A phenylalanine on a strand of the Agrobacterium DUF2195 domain-containing protein marks the site for this antibody Fv, amid nonpolar strand residues and loops bearing acidic side chains.

Target: MSRCRLGQMLFLLTLGSSSPSFAQTANSGSRNIQAAIMLDEVAAPVLGTAMCRVNEECDVISNAEPRIKLSITLNQQDGELGTMVIECSADCSFVSGRSRVSLQNQRSFEIFDGAERGEIKLVLKPRRKIGDVFLIVR

Starting Fv: VH: QVQLVQSGAEVKKPGASVKVSCKAFGYISSELVIHWVRQAPGQGLEWVGWILFDFGATRYAQKFQGRVTMTRDTSISTAYMELSRLRSDDTAVYYCARLGNSGSGNLDSWGQGTMVTVSS VL: DIQMTQSPSSVSASVGDRVTIACQASQYINTFLNWYQQRPGKAPQLLIYAASSLHSGVPSRFSGSGSGTDFTLTINSLQPEDFATYYCQQSYSKPRTFGGGTKLEIK

Here is the predicted structure of the unmutated complex.
Amino acid sequence: MSRCRLGQMLFLLTLGSSSPSFAQTANSGSRNIQAAIMLDEVAAPVLGTAMCRVNEECDVISNAEPRIKLSITLNQQDGELGTMVIECSADCSFVSGRSRVSLQNQRSFEIFDGAERGEIKLVLKPRRKIGDVFLIVR
Amino acid sequence: QVQLVQSGAEVKKPGASVKVSCKAFGYISSELVIHWVRQAPGQGLEWVGWILFDFGATRYAQKFQGRVTMTRDTSISTAYMELSRLRSDDTAVYYCARLGNSGSGNLDSWGQGTMVTVSS
Amino acid sequence: DIQMTQSPSSVSASVGDRVTIACQASQYINTFLNWYQQRPGKAPQLLIYAASSLHSGVPSRFSGSGSGTDFTLTINSLQPEDFATYYCQQSYSKPRTFGGGTKLEIK
């Protein structure tokens, strides 16, 4: 049983109600992603939500004050949801020292002051934790 | 328009714990943030902490770290604040309040308050 | 912590008077300053956010100004319902802190 309506309905078109997708041609995945960035020194969280499609860079948070951008690019592989990139007005990084992390089943990420640029080693200067990123993927 | 309704007044002895509830009515978005603020009799306002409703993540004022726990039940749109090892100087009205959407950090909707009295 | 100092702690005034209330932050807070009104026995209510923006439904006789560390709430032409306690609050950093309050009493 399948109703030819479509939430996309666009569809309108559209008619009944349903389940199966109508016009799935090259791309099979969209996810609603909520994010929260909690910086330890800032009095308010930075929140965002977006519908993200596969192989498209998706800005989930784009905040002016404090200046923070969080972007996700989904992929089609089941075991790996995609990648996440954080940009801060001052450099910031994930545990690896990079501003980019692979998304798998992890939904909570620590953030640190500073980022590795690849040219100069920061091995003798531990990076200070400055907050956390939380995700809800629907 | 969000409305916040709190649980009723409590009388406790020193050393006990209290758990105050705050139920949200009306519009509840995925970006609901609930703050807790207290006011001792005849005194000013003091921030206790906040909770991200959907995420469950919290931040507390240092003064309360280790004695306060904020939680929520998303199925009934209710936030909770539990304060343990109560002392007489914890006697206060406890308010929940919603973070406004202006980006300025304002608290634009307040519960009616819950009086907690700690006396021996 | 950012300390918020309000002055005066109380003021007596008559209906129709103009009153100003000062709030000073111990550190720079840009315009992250909010004002609340609390009537006796009631919860606080937001009056002004972002130093100078009037909250929805607040009468235009209320105004706020300032940035950085020095802020002012002004009430023009006091009405009977304005006799209450007023609090400033910074929202720049954790912990959020309130001023000590200004009690506005009828003369």

All structures and binding effects here are computed, with no experimental measurement behind them. Binder residues carry H: or L: for the heavy or light chain, numbered sequentially along each; target residues have no prefix.

The first mutant, H:A57K, replaces a CDR-H2 alanine lying against Met38 and Phe134. It is computed to be strongly favorable and becomes the parent. The lysine keeps both partners, H:Ser30 and H:Asp54 gain hydrogen bonds to Gln34, and H:Arg59 loses its salt bridge with Asp132. The longer aliphatic stem probably covers the two nonpolar side chains better.

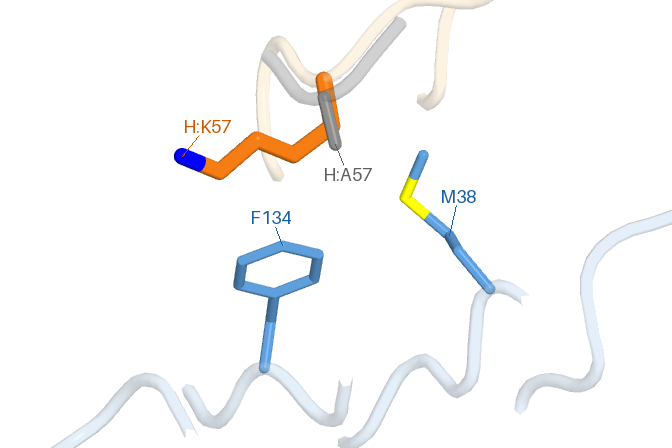
H:A57K beside Met38 and Phe134, with the old side chain gray, the new one orange and target residues blue. Throughout, dashed lines are the polar contacts of just the one model drawn; the text goes by what most predictions agree on, which may be fewer bonds.

L:S93K alters a CDR-L3 serine that grazes Glu41 and Ala43. The predicted effect is neutral, and the parent stays. The lysine remains peripheral, forming no salt bridge with Glu41.

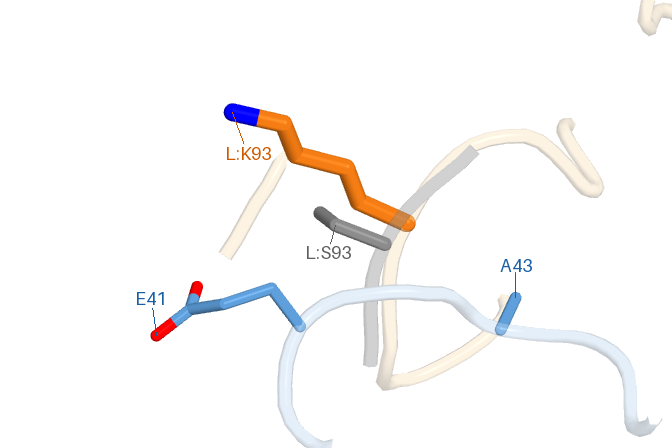
L:S93K near Glu41 and Ala43.

H:S30N/L:S91I changes a CDR-H1 serine that hydrogen-bonds to Thr49 and, through its backbone, to Gln34, plus a CDR-L3 serine skimming Ala43. The pair comes out far behind in the prediction. H:Asn30 holds Gln34 but loses Thr49, while L:Ile91 adds no packing. The lost bond may matter, though neither mutation is tested alone.

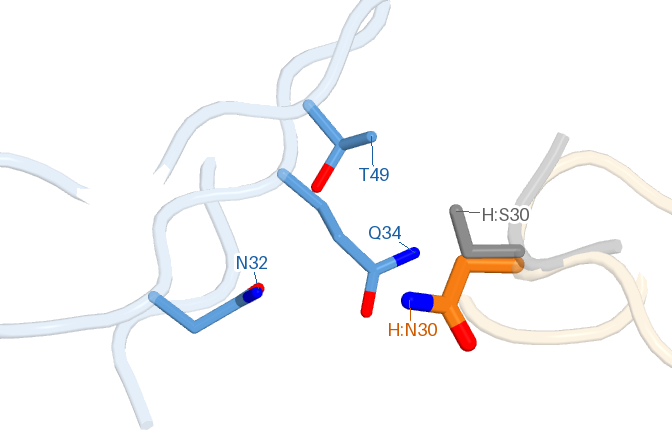
H:S30N with Asn32, Gln34 and Thr49.

In H:V33W/H:F55L, the original CDR-H1 valine lightly meets Pro45 and Leu47, while the CDR-H2 phenylalanine rests on a strand patch of Gln34, Ala35, Ala36, Phe134, Leu135 and Ile136. This mutant is expected to be a much weaker binder. It cannot be placed reliably on the target; crowding by tryptophan, loss of the phenyl ring, or both could be responsible.

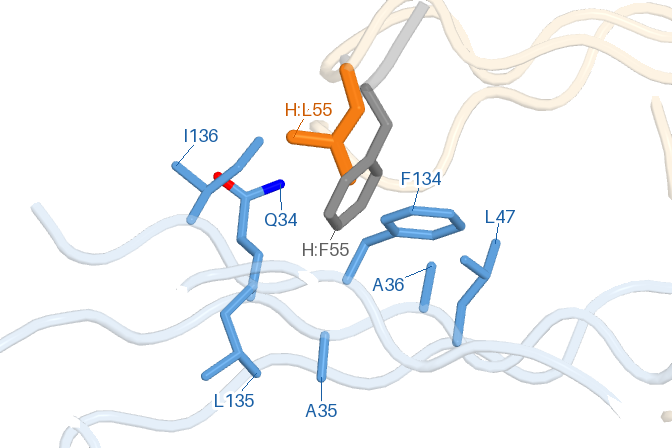
H:F55L laid onto the parent's pose, near Ala36, Phe134 and Ile136.

H:F55G alone removes the side chain from that patch. The predicted effect is strongly negative. No dependable binding geometry emerges, suggesting that the ring anchors the complex, although glycine may also loosen the loop.

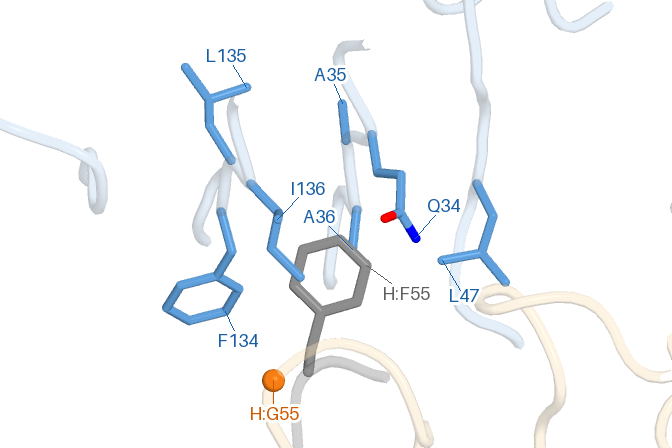
H:F55G overlaid on the parent's pose, facing Ala36, Phe134 and Ile136.

H:L52F enlarges a CDR-H2 leucine nestled among Met38, Pro45 and Leu47. It is expected to hurt greatly. The model gives no trustworthy arrangement, plausibly because a rigid ring overfills a space suited to leucine.

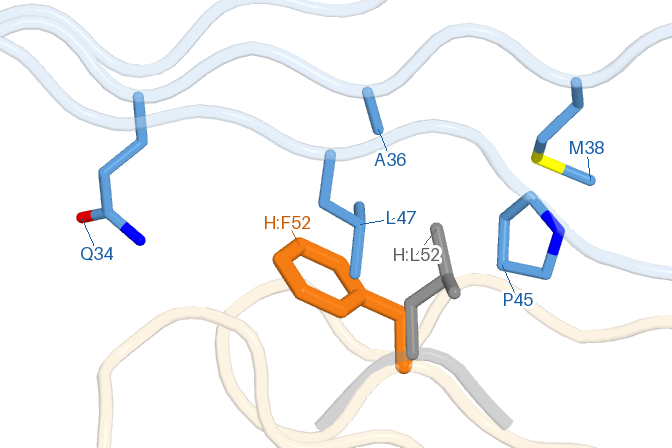
H:L52F laid onto the parent's pose, with Met38, Pro45 and Leu47.

H:T58W replaces a CDR-H2 threonine at the fringe of Met38. It comes out level in the prediction and is not kept. Tryptophan makes the same glancing contact, so its bulk probably points away from the target.

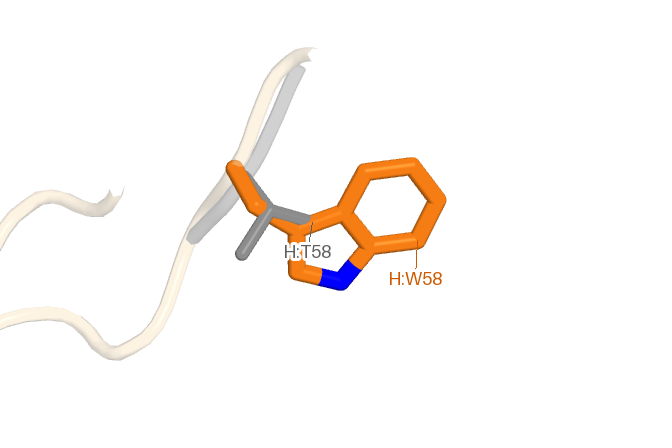
H:T58W, with no target residue close enough to draw.

H:F55M/L:K94V exchanges the ring on the strand patch and a CDR-L3 lysine loosely adjoining Asp40, Glu41 and Ala43. The combination is computed to be highly unfavorable. Its placement is uncertain. Flexible methionine may be a poor substitute for a flat ring, in line with the other H:Phe55 mutants, but the valine's share is unknown.

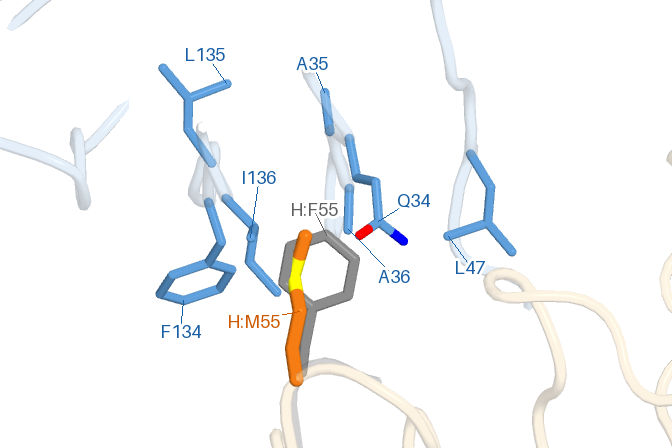
H:F55M with Gln34, Ala36, Phe134 and Ile136.

L:S91R returns to the serine skimming Ala43. The predicted effect is negative. Arginine gains no contact, and L:Phe32 in CDR-L1 loses its packing against Glu65. Together with the isoleucine mutant, this hints that larger side chains here disturb neighboring loops.

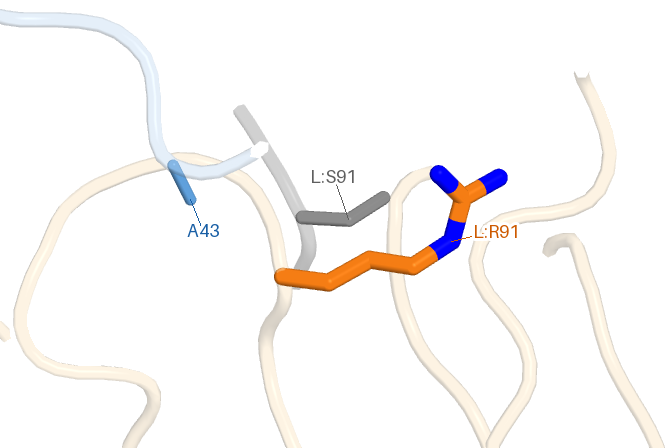
L:S91R beside Ala43.

H:E31A shortens a CDR-H1 glutamate that lies against Leu47 and hydrogen-bonds to the Thr49 backbone. The mutant falls far behind in the prediction. Alanine still meets Leu47 but cannot make the bond, and is probably too short to offer anything in exchange.

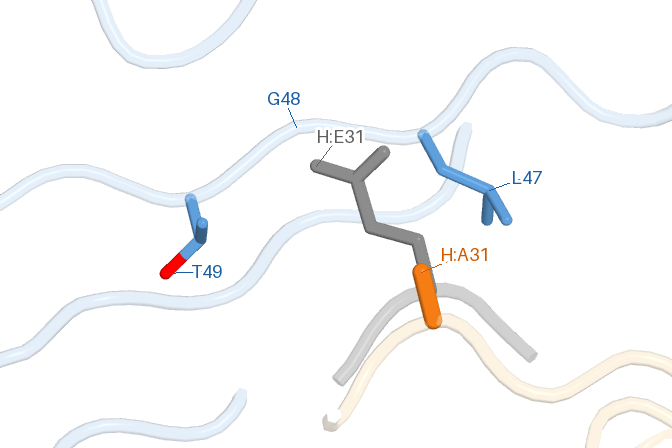
H:E31A with Leu47, Gly48 and Thr49.

H:F55Y adds a hydroxyl to the ring on the strand patch. A much weaker binder is expected. Tyrosine hydrogen-bonds to the Ala35 backbone and H:Glu31 gains a bond to the Gly48 backbone, but the ring loses Leu135 and H:Leu52 loses Leu47. The new bonds apparently cannot repay disturbed packing and the cost of burying a polar group.

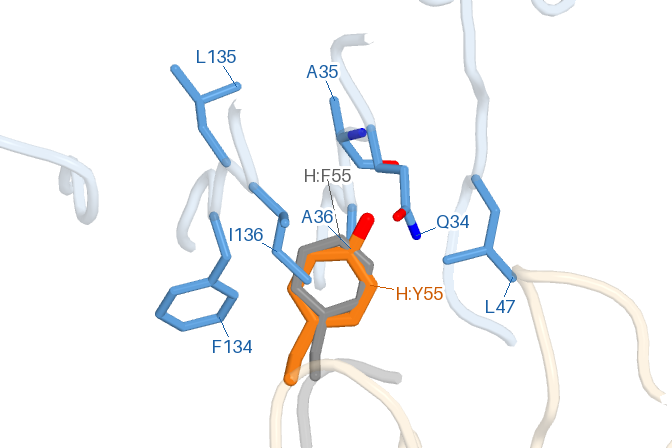
H:F55Y among Ala35, Leu47, Phe134 and Leu135.

H:E31M/L:F32Y replaces the glutamate contacting Leu47 and Thr49, and the phenylalanine against Glu65. Predicted binding is essentially unchanged, so the parent stays. The pose shifts, however: H:Met31 occupies the strand patch, L:Tyr32 adds a bond to the Glu65 backbone, and the H:Ser29 backbone bonds to Gln34 and Thr49. H:Ser30 loses its Gln34 bond, and H:Leu52 trades Pro45 and Leu47 for Phe134. Gains and losses may cancel in this different arrangement.

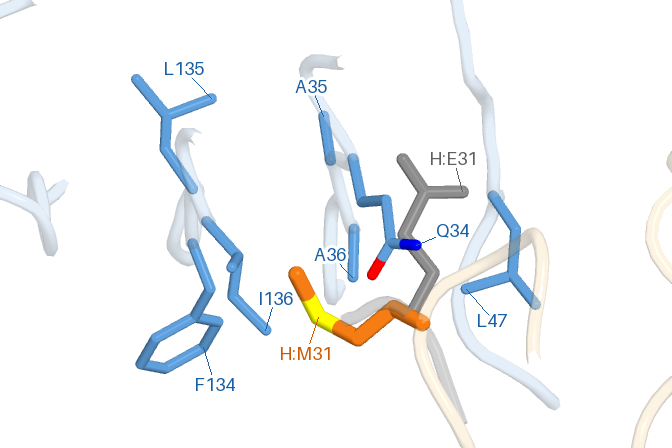
H:E31M near Ala36, Phe134 and Ile136, with the parent laid onto the new pose.

H:L99A trims a CDR-H3 leucine that only brushes Pro45. It is expected to help, and this mutant becomes the parent. Alanine has no persistent target contact, and L:Phe32 leaves Glu65, so the contacts do not explain the gain.

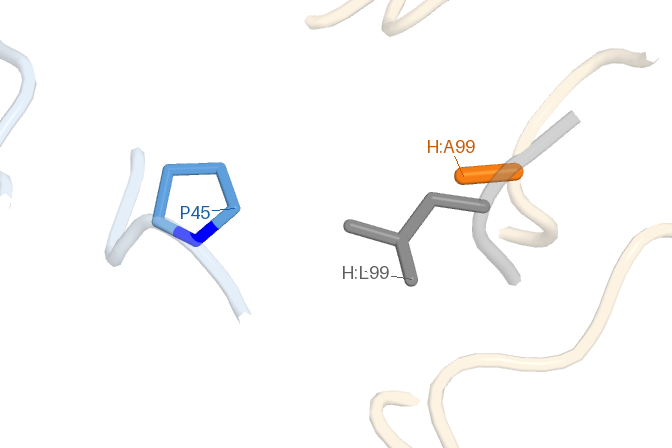
H:L99A near Pro45.

H:S30Q/L:R96T changes a serine that, in this parent, only grazes Gln34 and Thr49, and a CDR-L3 arginine at the edge of Ala43 and Ala44. The pair comes out ahead in the prediction, and both mutations are carried forward. H:Gln30 hydrogen-bonds to Asn32 and Thr49, and holds Gln34 through packing and a backbone bond. L:Thr96 scarcely reaches Ala43. Elsewhere, H:Val33 settles against Pro45, L:Phe32 regains Glu65, and L:Lys94 forms a backbone-to-backbone bond with Glu41. Glutamine's reach may suit the polar strand residues better than asparagine's, and threonine may let CDR-L3 settle, but their contributions cannot be separated.

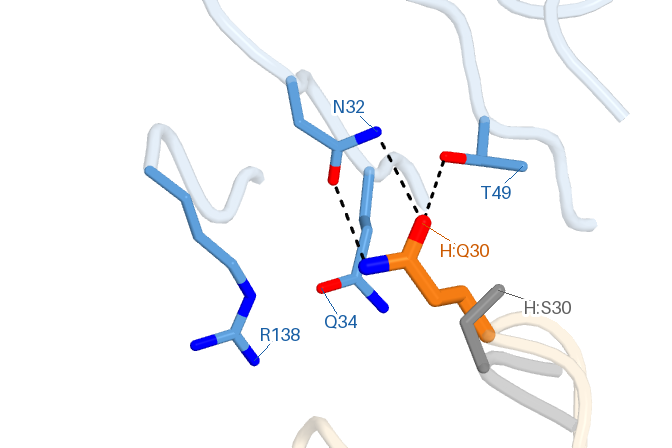
H:S30Q with Asn32, Gln34, Thr49 and Arg138.

L:Y92I replaces a CDR-L3 tyrosine whose backbone bonds to that of Ala43. It is computed to be neutral and is not adopted. That bond survives, presumably because it needs no particular side chain. H:Gln30 loses its Thr49 bond and L:Lys94 its packing against Glu41, suggesting that neither contact is essential.

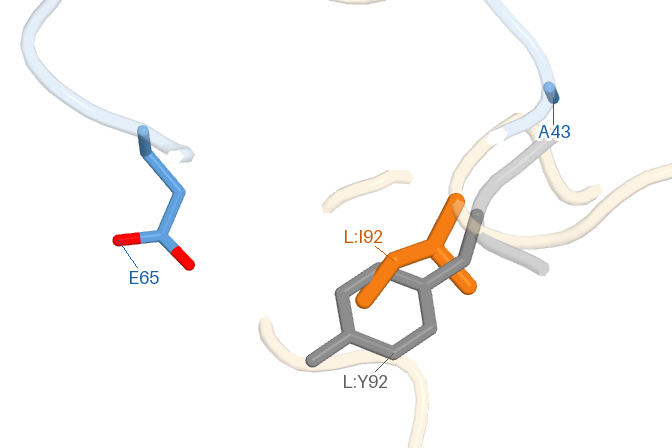
L:Y92I near Ala43 and Glu65.

The best design overall is H:S30Q/H:A57K/H:L99A/L:R96T, expected to be a much stronger binder than the starting Fv.

Final Fv: VH: QVQLVQSGAEVKKPGASVKVSCKAFGYISQELVIHWVRQAPGQGLEWVGWILFDFGKTRYAQKFQGRVTMTRDTSISTAYMELSRLRSDDTAVYYCARAGNSGSGNLDSWGQGTMVTVSS VL: DIQMTQSPSSVSASVGDRVTIACQASQYINTFLNWYQQRPGKAPQLLIYAASSLHSGVPSRFSGSGSGTDFTLTINSLQPEDFATYYCQQSYSKPTTFGGGTKLEIK

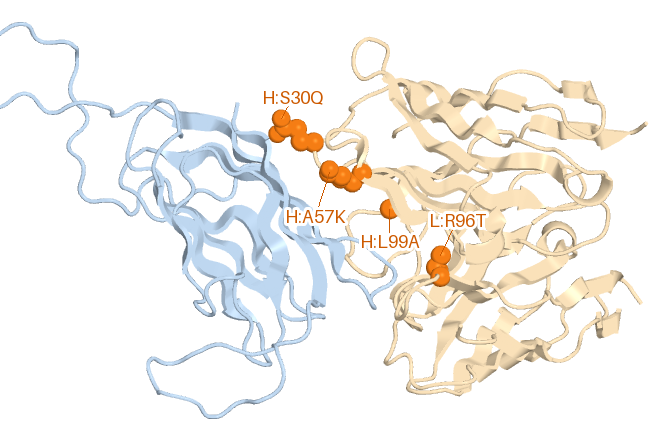
The final complex, with the target pale blue, the binder pale orange and side chains that differ from the start as orange spheres.

The predictions favor an interface centered on CDR-H2: phenylalanine at H:55 on the strand patch, leucine at H:52 among Met38, Pro45 and Leu47, and lysine rather than alanine at H:57 across Met38 and Phe134. H:Trp50 and H:Arg59 also contact Met38 but are untested. Around this core, they favor long polar side chains at H:30 and H:31, alanine at H:99, and CDR-L3 backbone bonds to Glu41 and Ala43. Glutamine at H:30 and threonine at L:96 are supported only as a pair.

They argue against replacing H:Phe55, even with tyrosine, putting a ring at H:52, cutting H:31 back to alanine, or adding bulk at L:91. The substitutions tried at H:58, L:92 and L:93 are tolerated but bring no predicted gain.